A binder to this site on the LexA repressor DNA-binding domain-containing protein from Comamonadaceae must cover a largely helical surface where nonpolar side chains lie among charged ones. Burying the former releases water favorably, whereas burying the latter is costly unless they find polar partners. The binder here is a nanobody, and both chains are numbered sequentially rather than by an antibody scheme. All structures and effects on binding come from computational prediction, not measurement.

Target sequence: MRAPSERSLQVLAFMREFLAENDQLPPACVIAKHFGWASANAAQEHINSLRGHGLVETNACGKLRFVRATPNATE

Starting nanobody: QVQLVESGGGVVQAGGSLRLSCAASGSGYRILSMAWYRQAPGNVRRLVAAIFVVDGKTNYEDSVRGRFTISRDNAENTVSLQMNSLKPEDTAIYYCNVFAWNDQNFAIEDSWGQGTQVTVSS

Modelled complex:
């Protein structure tokens, strides 16, 4: 498909801000709590969509990370 | 790519106020969030405040909560940081950040300003 859904992009933006504050991406349960969803499954579906678009990935330990190269603004 | 123009930095006495501004321009992008980060000498760049475009929710670093206010002007794609009750520990280079989706490239554009110095003297 083309672009991620608007809701998936909202999830991505939250994940970015959570990373900036906590030095790790949020697990599905934290995402669900933030958006007021009753189940972590709804958040996991968005995570899966973002993975399918090549925007996030899992490392060998199963933890989420962003795929893109993160620029340092002052490098 | 999103182009950012920062303004508003400077030198101010402790207890004073400053307002930083950052204007985002360009086309073909959907801005998802805008933020201010800061980097003190010898330290890593850290989030100060962020605002999500779709719902307007804000997030603040604990040390600035109640003193700094992030706001966004939808019509101008401008993000501002009102900094009140400034302390010497707020001294840093402040960077504007725009997190955007590029519909043409199917990619995230994570754009940063050049940085503006804020110095708080006692």
């Amino acid at each position: 498909m083309r672009a991620p859904s608007e809701r998936s992009l909202q999830v991505l933006a939250f994940m970015r801000e959570f990373l900036a504050e906590n030095d790790q991406l949020p697990p599905a349960c934290v995402i669900a709590k933030h958006f007021g969803w009753a189940s972590a499954n709804a958040a996991q579906e968005h995570i899966n969509s973002l993975r399918g678009h090549g925007l996030v990935e899992t490392n060998a330990c199963g933890k989420l990370r962003f795929v893109r190269a993160t620029p340092n603004a002052t490098e | 790519q999103v182009q950012l123009v920062e303004s508003g930095g400077g030198v101010v006495q402790a207890g004073g106020s400053l307002r930083l501004s950052c204007a985002a321009s360009g086309s073909g992008y959907r801005i998802l969030s805008m933020a201010w980060y800061r980097q003190a000498p010898g330290n890593v760049r850290r989030l100060v405040a962020a605002i999500f475009v779709v719902d307007g929710k804000t997030n603040y670093e604990d040390s600035v909560r109640g003193r700094f206010t992030i706001s966004r002007d939808n019509a101008e794609n401008t993000v501002s940081l009102q900094m009140n009750s400034l302390k010497p520990e707020d001294t840093a280079i402040y960077y504007c950040n725009v997190f955007a989706w590029n519909d043409q490239n199917f990619a995230i554009e994570d754009s940063w300003g050049q940085g503006t110095q804020v110095t708080v003297s006692s």

Each variant is built on and compared with the best design so far, called the template. Edited residues always belong to the binder, and the residues they contact belong to the target.

## Variant 1

In F52→R + I108→L, the original CDR2 phenylalanine packs against A13, F14 and E17, and the CDR3 isoleucine against L12. Predicted affinity decreases relative to the template. The variant has no reliably modelled binding position, so contacts cannot explain the loss.

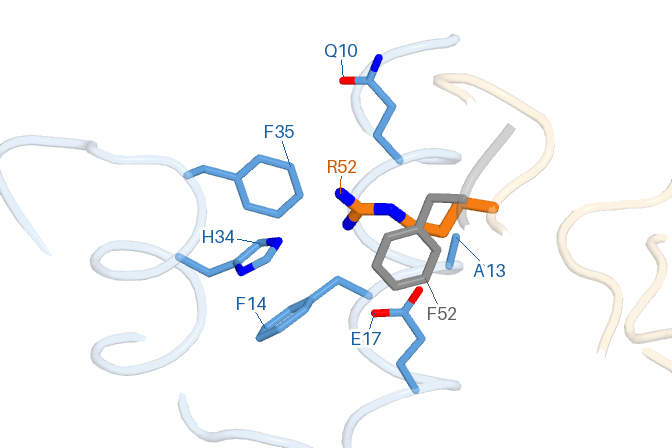
F52→R beside target A13, F14, E17 and H34, with the old side chain gray, the new one orange and target residues blue. Here and below, any dashes link polar atoms that lie close in one sampled model; the discussion ignores those that don't recur across predictions.

## Variant 2

F52→R + K57→R + W101→Y again replaces the phenylalanine, along with a CDR2 lysine grazing H34 and a CDR3 tryptophan covering A3, P4, L9 and L55. The combination greatly improves predicted binding and becomes the template.

R52 keeps the packing on A13 and F14 while forming a salt bridge with E17. Both arginines hydrogen-bond to H34, and Y101 retains P4 and L55. Binder F99 and I108 also reach target F66, although N97 loses its hydrogen bond to R16. Better polar pairing plausibly helps, but no edit can be credited alone.

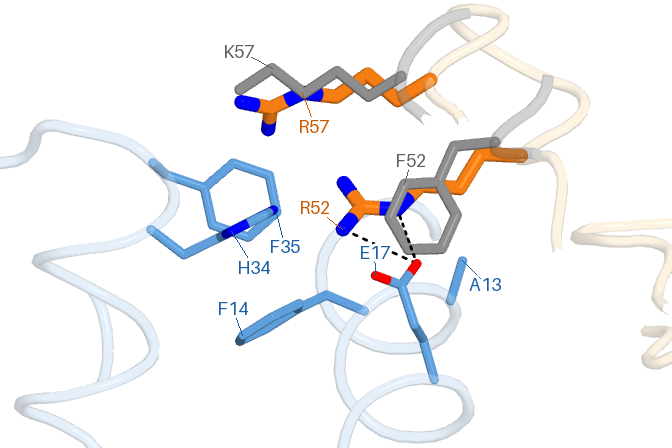
F52→R and K57→R with target A13, F14, E17, H34 and F35.

## Variant 3

F106→Y + A107→K alters CDR3, where F106 brushes H53 and L55 and A107 rests on A69. With these edits, the binder is expected to track the template closely, and they are not retained. Y106 meets M1, while K107 only skims L55, suggesting a tolerant edge of the interface.

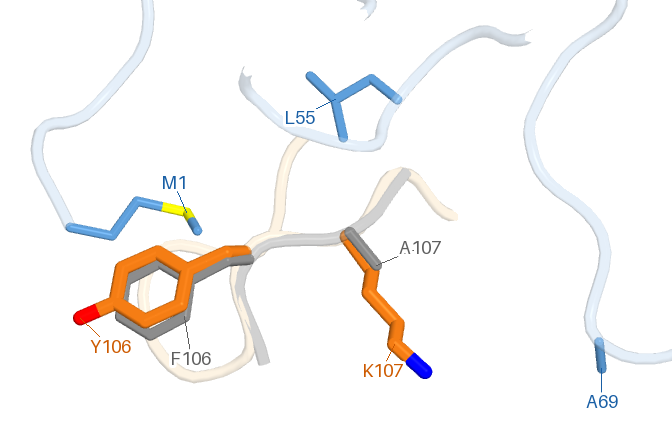
F106→Y and A107→K near target M1, L55 and A69.

## Variant 4

R30→V + R52→L + A107→F replaces the arginines paired with E6 and E17, and the alanine on A69. For predicted binding, the set is very harmful. V30 scarcely reaches L9, L52 keeps only A13, and F107 stays on A69, while framework Y37 loses A20. The lost salt bridges are conspicuous, but these contacts do not establish the cause.

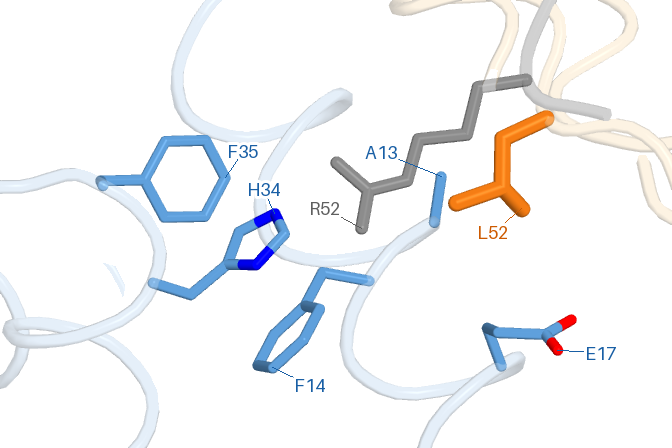
R52→L with target A13, F14, E17 and H34.

## Variant 5

R52→F + N59→H exchanges the arginine spanning E17 and H34, and a CDR2 asparagine hydrogen-bonded to E17 and E21. The mutant's modelled binding is sharply diminished. H59 keeps those hydrogen bonds, and F52 packs on A13, F14 and E17. A nonpolar ring against the carboxylate may be unfavorable, though the histidine could also contribute.

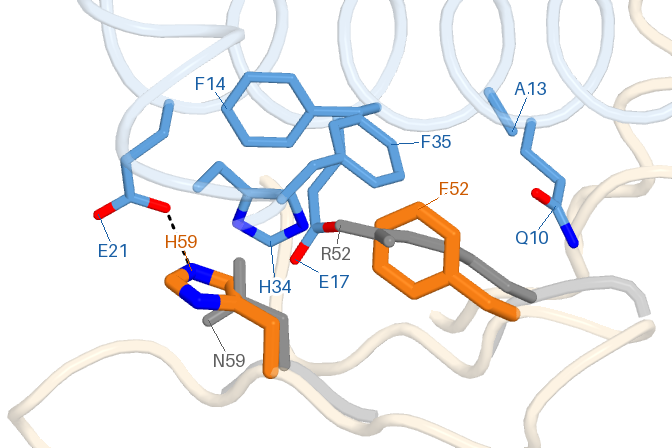
R52→F and N59→H with target F14, E17, E21 and H34.

## Variant 6

N97→G + Y101→T shortens two CDR3 residues, one marginally touching R16 and the other packed on P4 and L55. Computed affinity falls far below the template's, and no dependable arrangement of the complex emerges. Threonine may be too small to cover this nonpolar patch, or glycine may loosen the base of the loop.

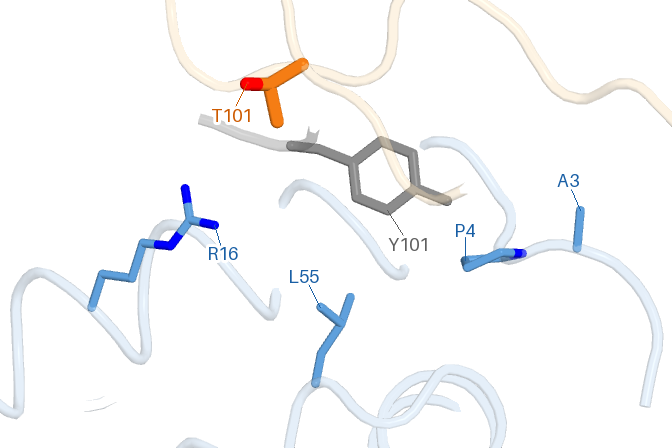
Y101→T near target A3, P4 and L55.

## Variant 7

R52→H + N59→S + I108→F changes both CDR2 partners of E17 and the isoleucine lying on L12, L55 and F66. Together they severely weaken predicted binding. The binder's placement is uncertain, leaving shortened polar side chains and crowding at 108 as unresolved possibilities.

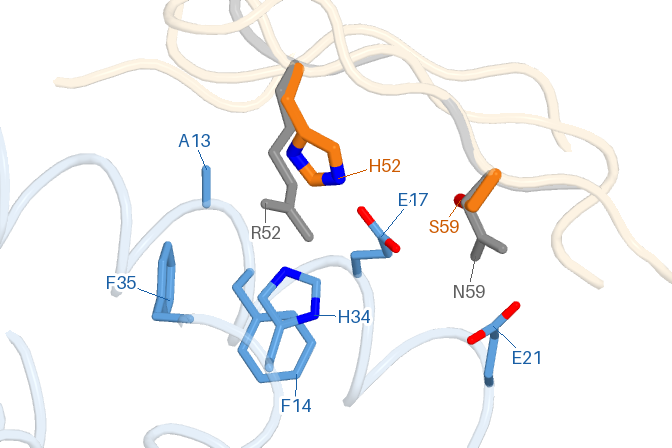
R52→H and N59→S, laid onto the earlier design's pose, near target E17, E21 and H34.

## Variant 8

F99→V trims a CDR3 ring that contacts L12, A13, R16 and F66. As long as this edit is included, the binder is expected to underperform the template by a wide margin. The complex cannot be modelled with confidence, but this lone edit implicates position 99 directly. Valine probably cannot fill the space between the target's helix and the strand carrying F66.

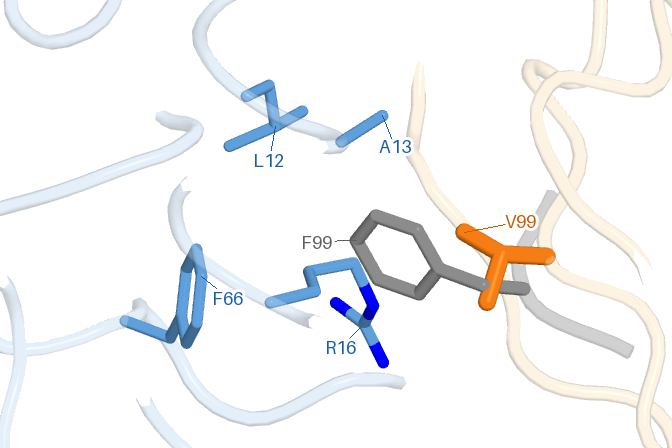
F99→V with target L12, A13, R16 and F66.

## Variant 9

R30→L + R52→A removes the arginines that form salt bridges with E6 and E17. For predicted binding, the pair is essentially inconsequential, and the template stands. L30 packs on L9, A52 hardly touches A13, and binder R57 now packs on H34. These new contacts may compensate. Evidently neither salt bridge is indispensable, so their loss alone does not explain variant 4.

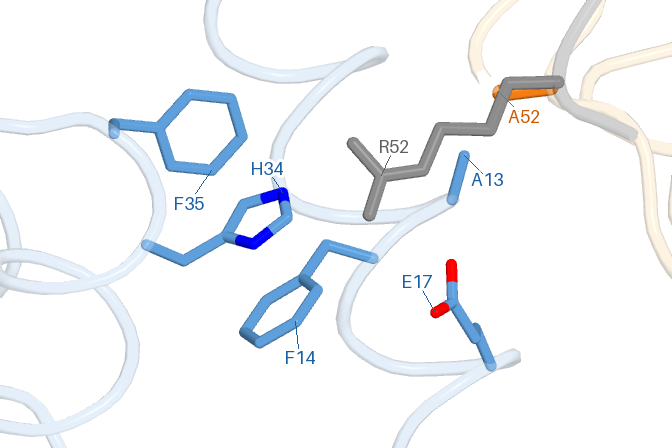
R52→A with target A13, F14, E17 and H34.

## Variant 10

V54→L lengthens a CDR2 side chain that packs on Q10. The mutant's predicted binding is enhanced, and it becomes the template. Leucine reaches E6 and L9 as well as Q10, so it may cover this end of the helix better than valine does.

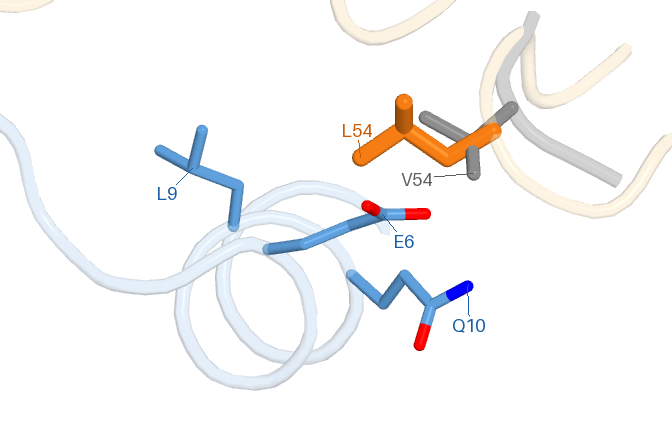
V54→L with target E6, L9 and Q10.

## Variant 11

S33→L + I108→L replaces a CDR1 serine with no persistent target contact and the isoleucine on L12, L55 and F66. Modelled affinity increases, and both edits are carried forward.

L33 packs on R16 and E17, presumably along their methylene groups, while L108 keeps its predecessor's partners. Binder N97 regains its hydrogen bond to R16, although F99 loses A13. The added packing at 33 is a plausible but unisolated cause. Both edits of variant 1 are now in the template, illustrating how much context matters.

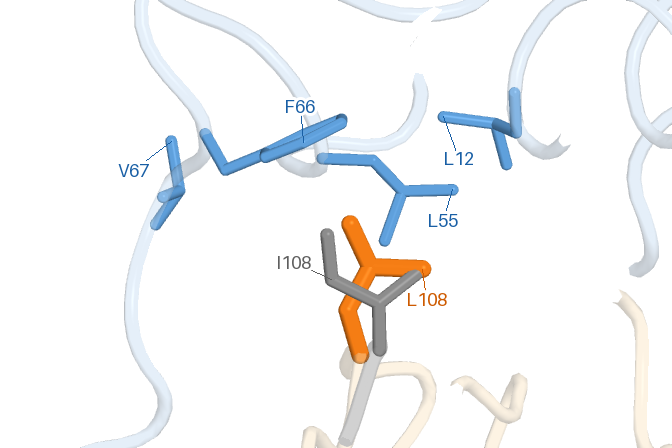
I108→L with target L12, L55 and F66.

## Variant 12

R57→E + D110→Y alters the arginine hydrogen-bonded to H34 and a CDR3 aspartate that forms a salt bridge with R16. The pair weakens predicted binding. E57 finds no lasting partner, and Y110 merely packs on R16. Hydrogen bonds from N59 to E17 and from N97 to R16 also disappear, suggesting a wider disruption of polar pairing.

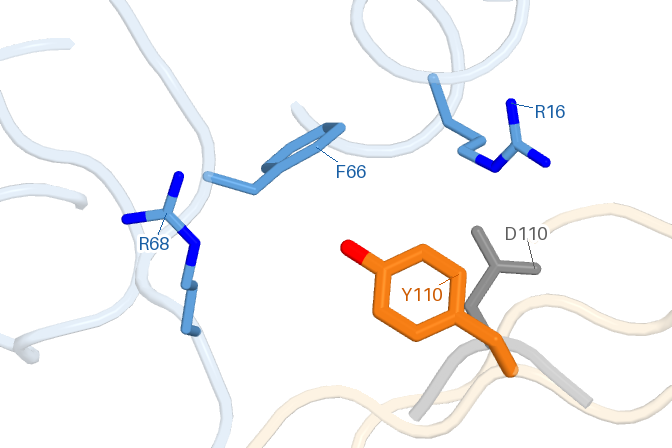
D110→Y near target R16, F66 and R68.

## Variant 13

L54→G removes the side chain now resting on L9 and Q10. The binder is expected to perform about as well as the template, which is kept. Glycine only grazes Q10, so leucine's packing is dispensable in this background. Contacts alone do not explain why leucine surpasses valine earlier yet matches glycine here.

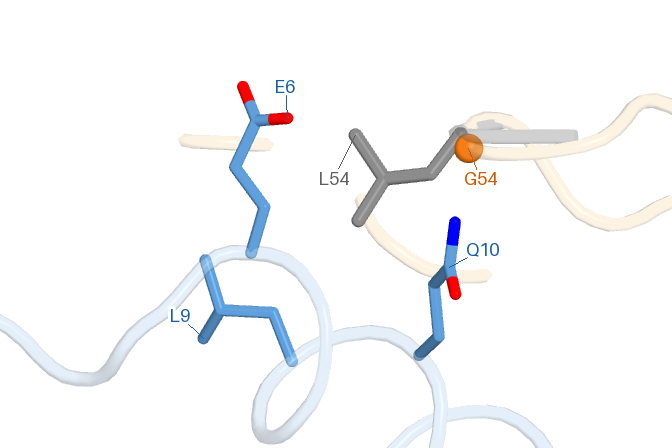
L54→G with target E6, L9 and Q10.

## Variant 14

R52→A + F99→Y changes the arginine on A13, F14, E17 and H34, and the ring on L12, R16 and F66. For modelled binding, this is harmful. A52 makes no stable contact, but binder R57 takes over the salt bridge with E17. Y99 keeps R16 and F66 and loses L12. Since A52 is tolerated in variant 9, the added hydroxyl in a largely nonpolar site is the likelier cause, though the backgrounds differ.

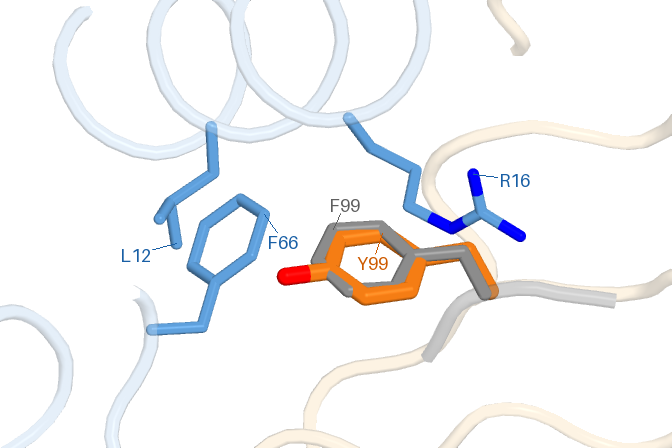
F99→Y with target L12, R16 and F66.

## Variant 15

F106→E + L108→M replaces a ring lightly touching H53 and L55 and the leucine on L12, L55 and F66. The mutant's predicted binding is diminished. E106 remains peripheral, while M108 no longer reaches F66. Flexible methionine may fit less snugly, although the new charge could also carry a cost.

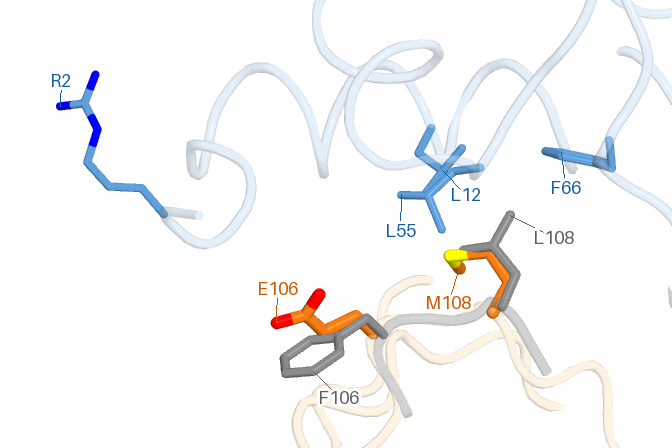
L108→M and F106→E near target R2, L12, L55 and F66.

## Variant 16

A50→G + L54→W edits a CDR2 alanine just touching E17 and the leucine on L9 and Q10. Computed affinity decreases. G50 loses contact, and W54 packs on Q10 and A13 instead of L9. Binder L33 and F99 gain A13, while L32 loses L12 and L47 loses E21. The bulky indole may shift the binder along the helix, but glycine's role is not separable.

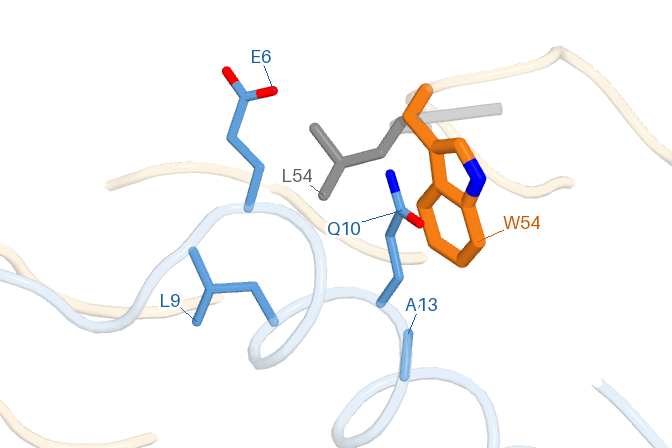
L54→W with target E6, L9, Q10 and A13.

## Variant 17

Y101→W + L108→Y enlarges the residue on P4, L9 and L55 and the one on L12, L55 and F66. The combination weakens predicted binding. W101 keeps the same partners. Y108 retains F66 and hydrogen-bonds to the backbone of V67 but leaves L12 and L55, and binder L32 also loses L12. The hydrogen bond probably fails to repay the lost nonpolar packing.

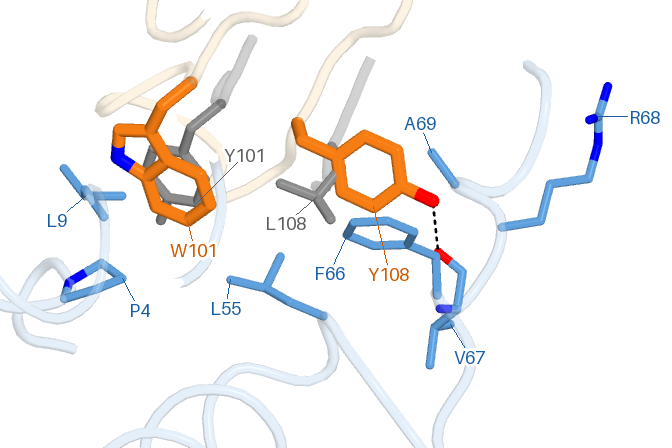
Y101→W and L108→Y with target P4, L9, L55, F66 and V67.

## The resulting interface

The best design is variant 11, which carries S33→L + F52→R + V54→L + K57→R + W101→Y + I108→L. Its interface is modelled with confidence, and its predicted binding is far better than that of the starting nanobody.

Final nanobody: QVQLVESGGGVVQAGGSLRLSCAASGSGYRILLMAWYRQAPGNVRRLVAAIRVLDGRTNYEDSVRGRFTISRDNAENTVSLQMNSLKPEDTAIYYCNVFAYNDQNFALEDSWGQGTQVTVSS

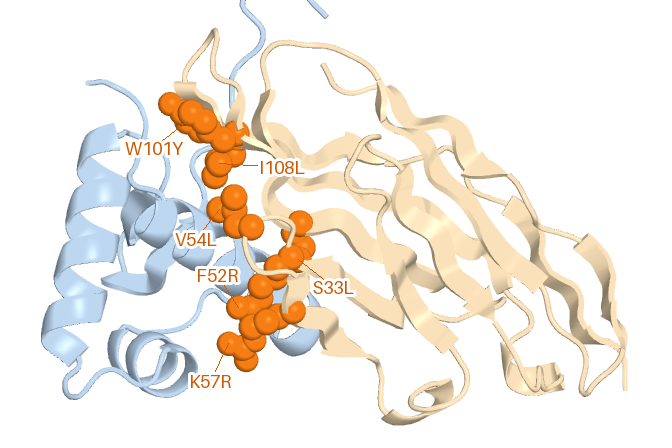
The whole final complex, with the target pale blue, the binder pale orange and side chains that differ from the start as orange spheres.

The predictions favor a close nonpolar fit over target P4, L9, L12, L55 and F66. The clearest requirement is phenylalanine at binder position 99, supported by an aromatic residue at 101 and a branched aliphatic one at 108. Leucines at 32, 33 and 54 extend the packing along the helix, although the side chain at 54 is dispensable.

Around this core, the favored arrangement pairs target R16 with binder D110, N97 and Y37, and target E17, E21 and H34 with the polar CDR2 group of R52, R57 and N59. The salt bridges from binder R30 and R52 can be lost in some contexts, and positions 106 and 107 accept some variation.

The predictions most clearly disfavor shrinking 99 to valine. On the weaker evidence of combined edits, they also argue against tyrosine at 99, threonine at 101, aromatics or methionine at 108, tryptophan at 54, leucine or a ring at 52, and giving up R57 and D110 together.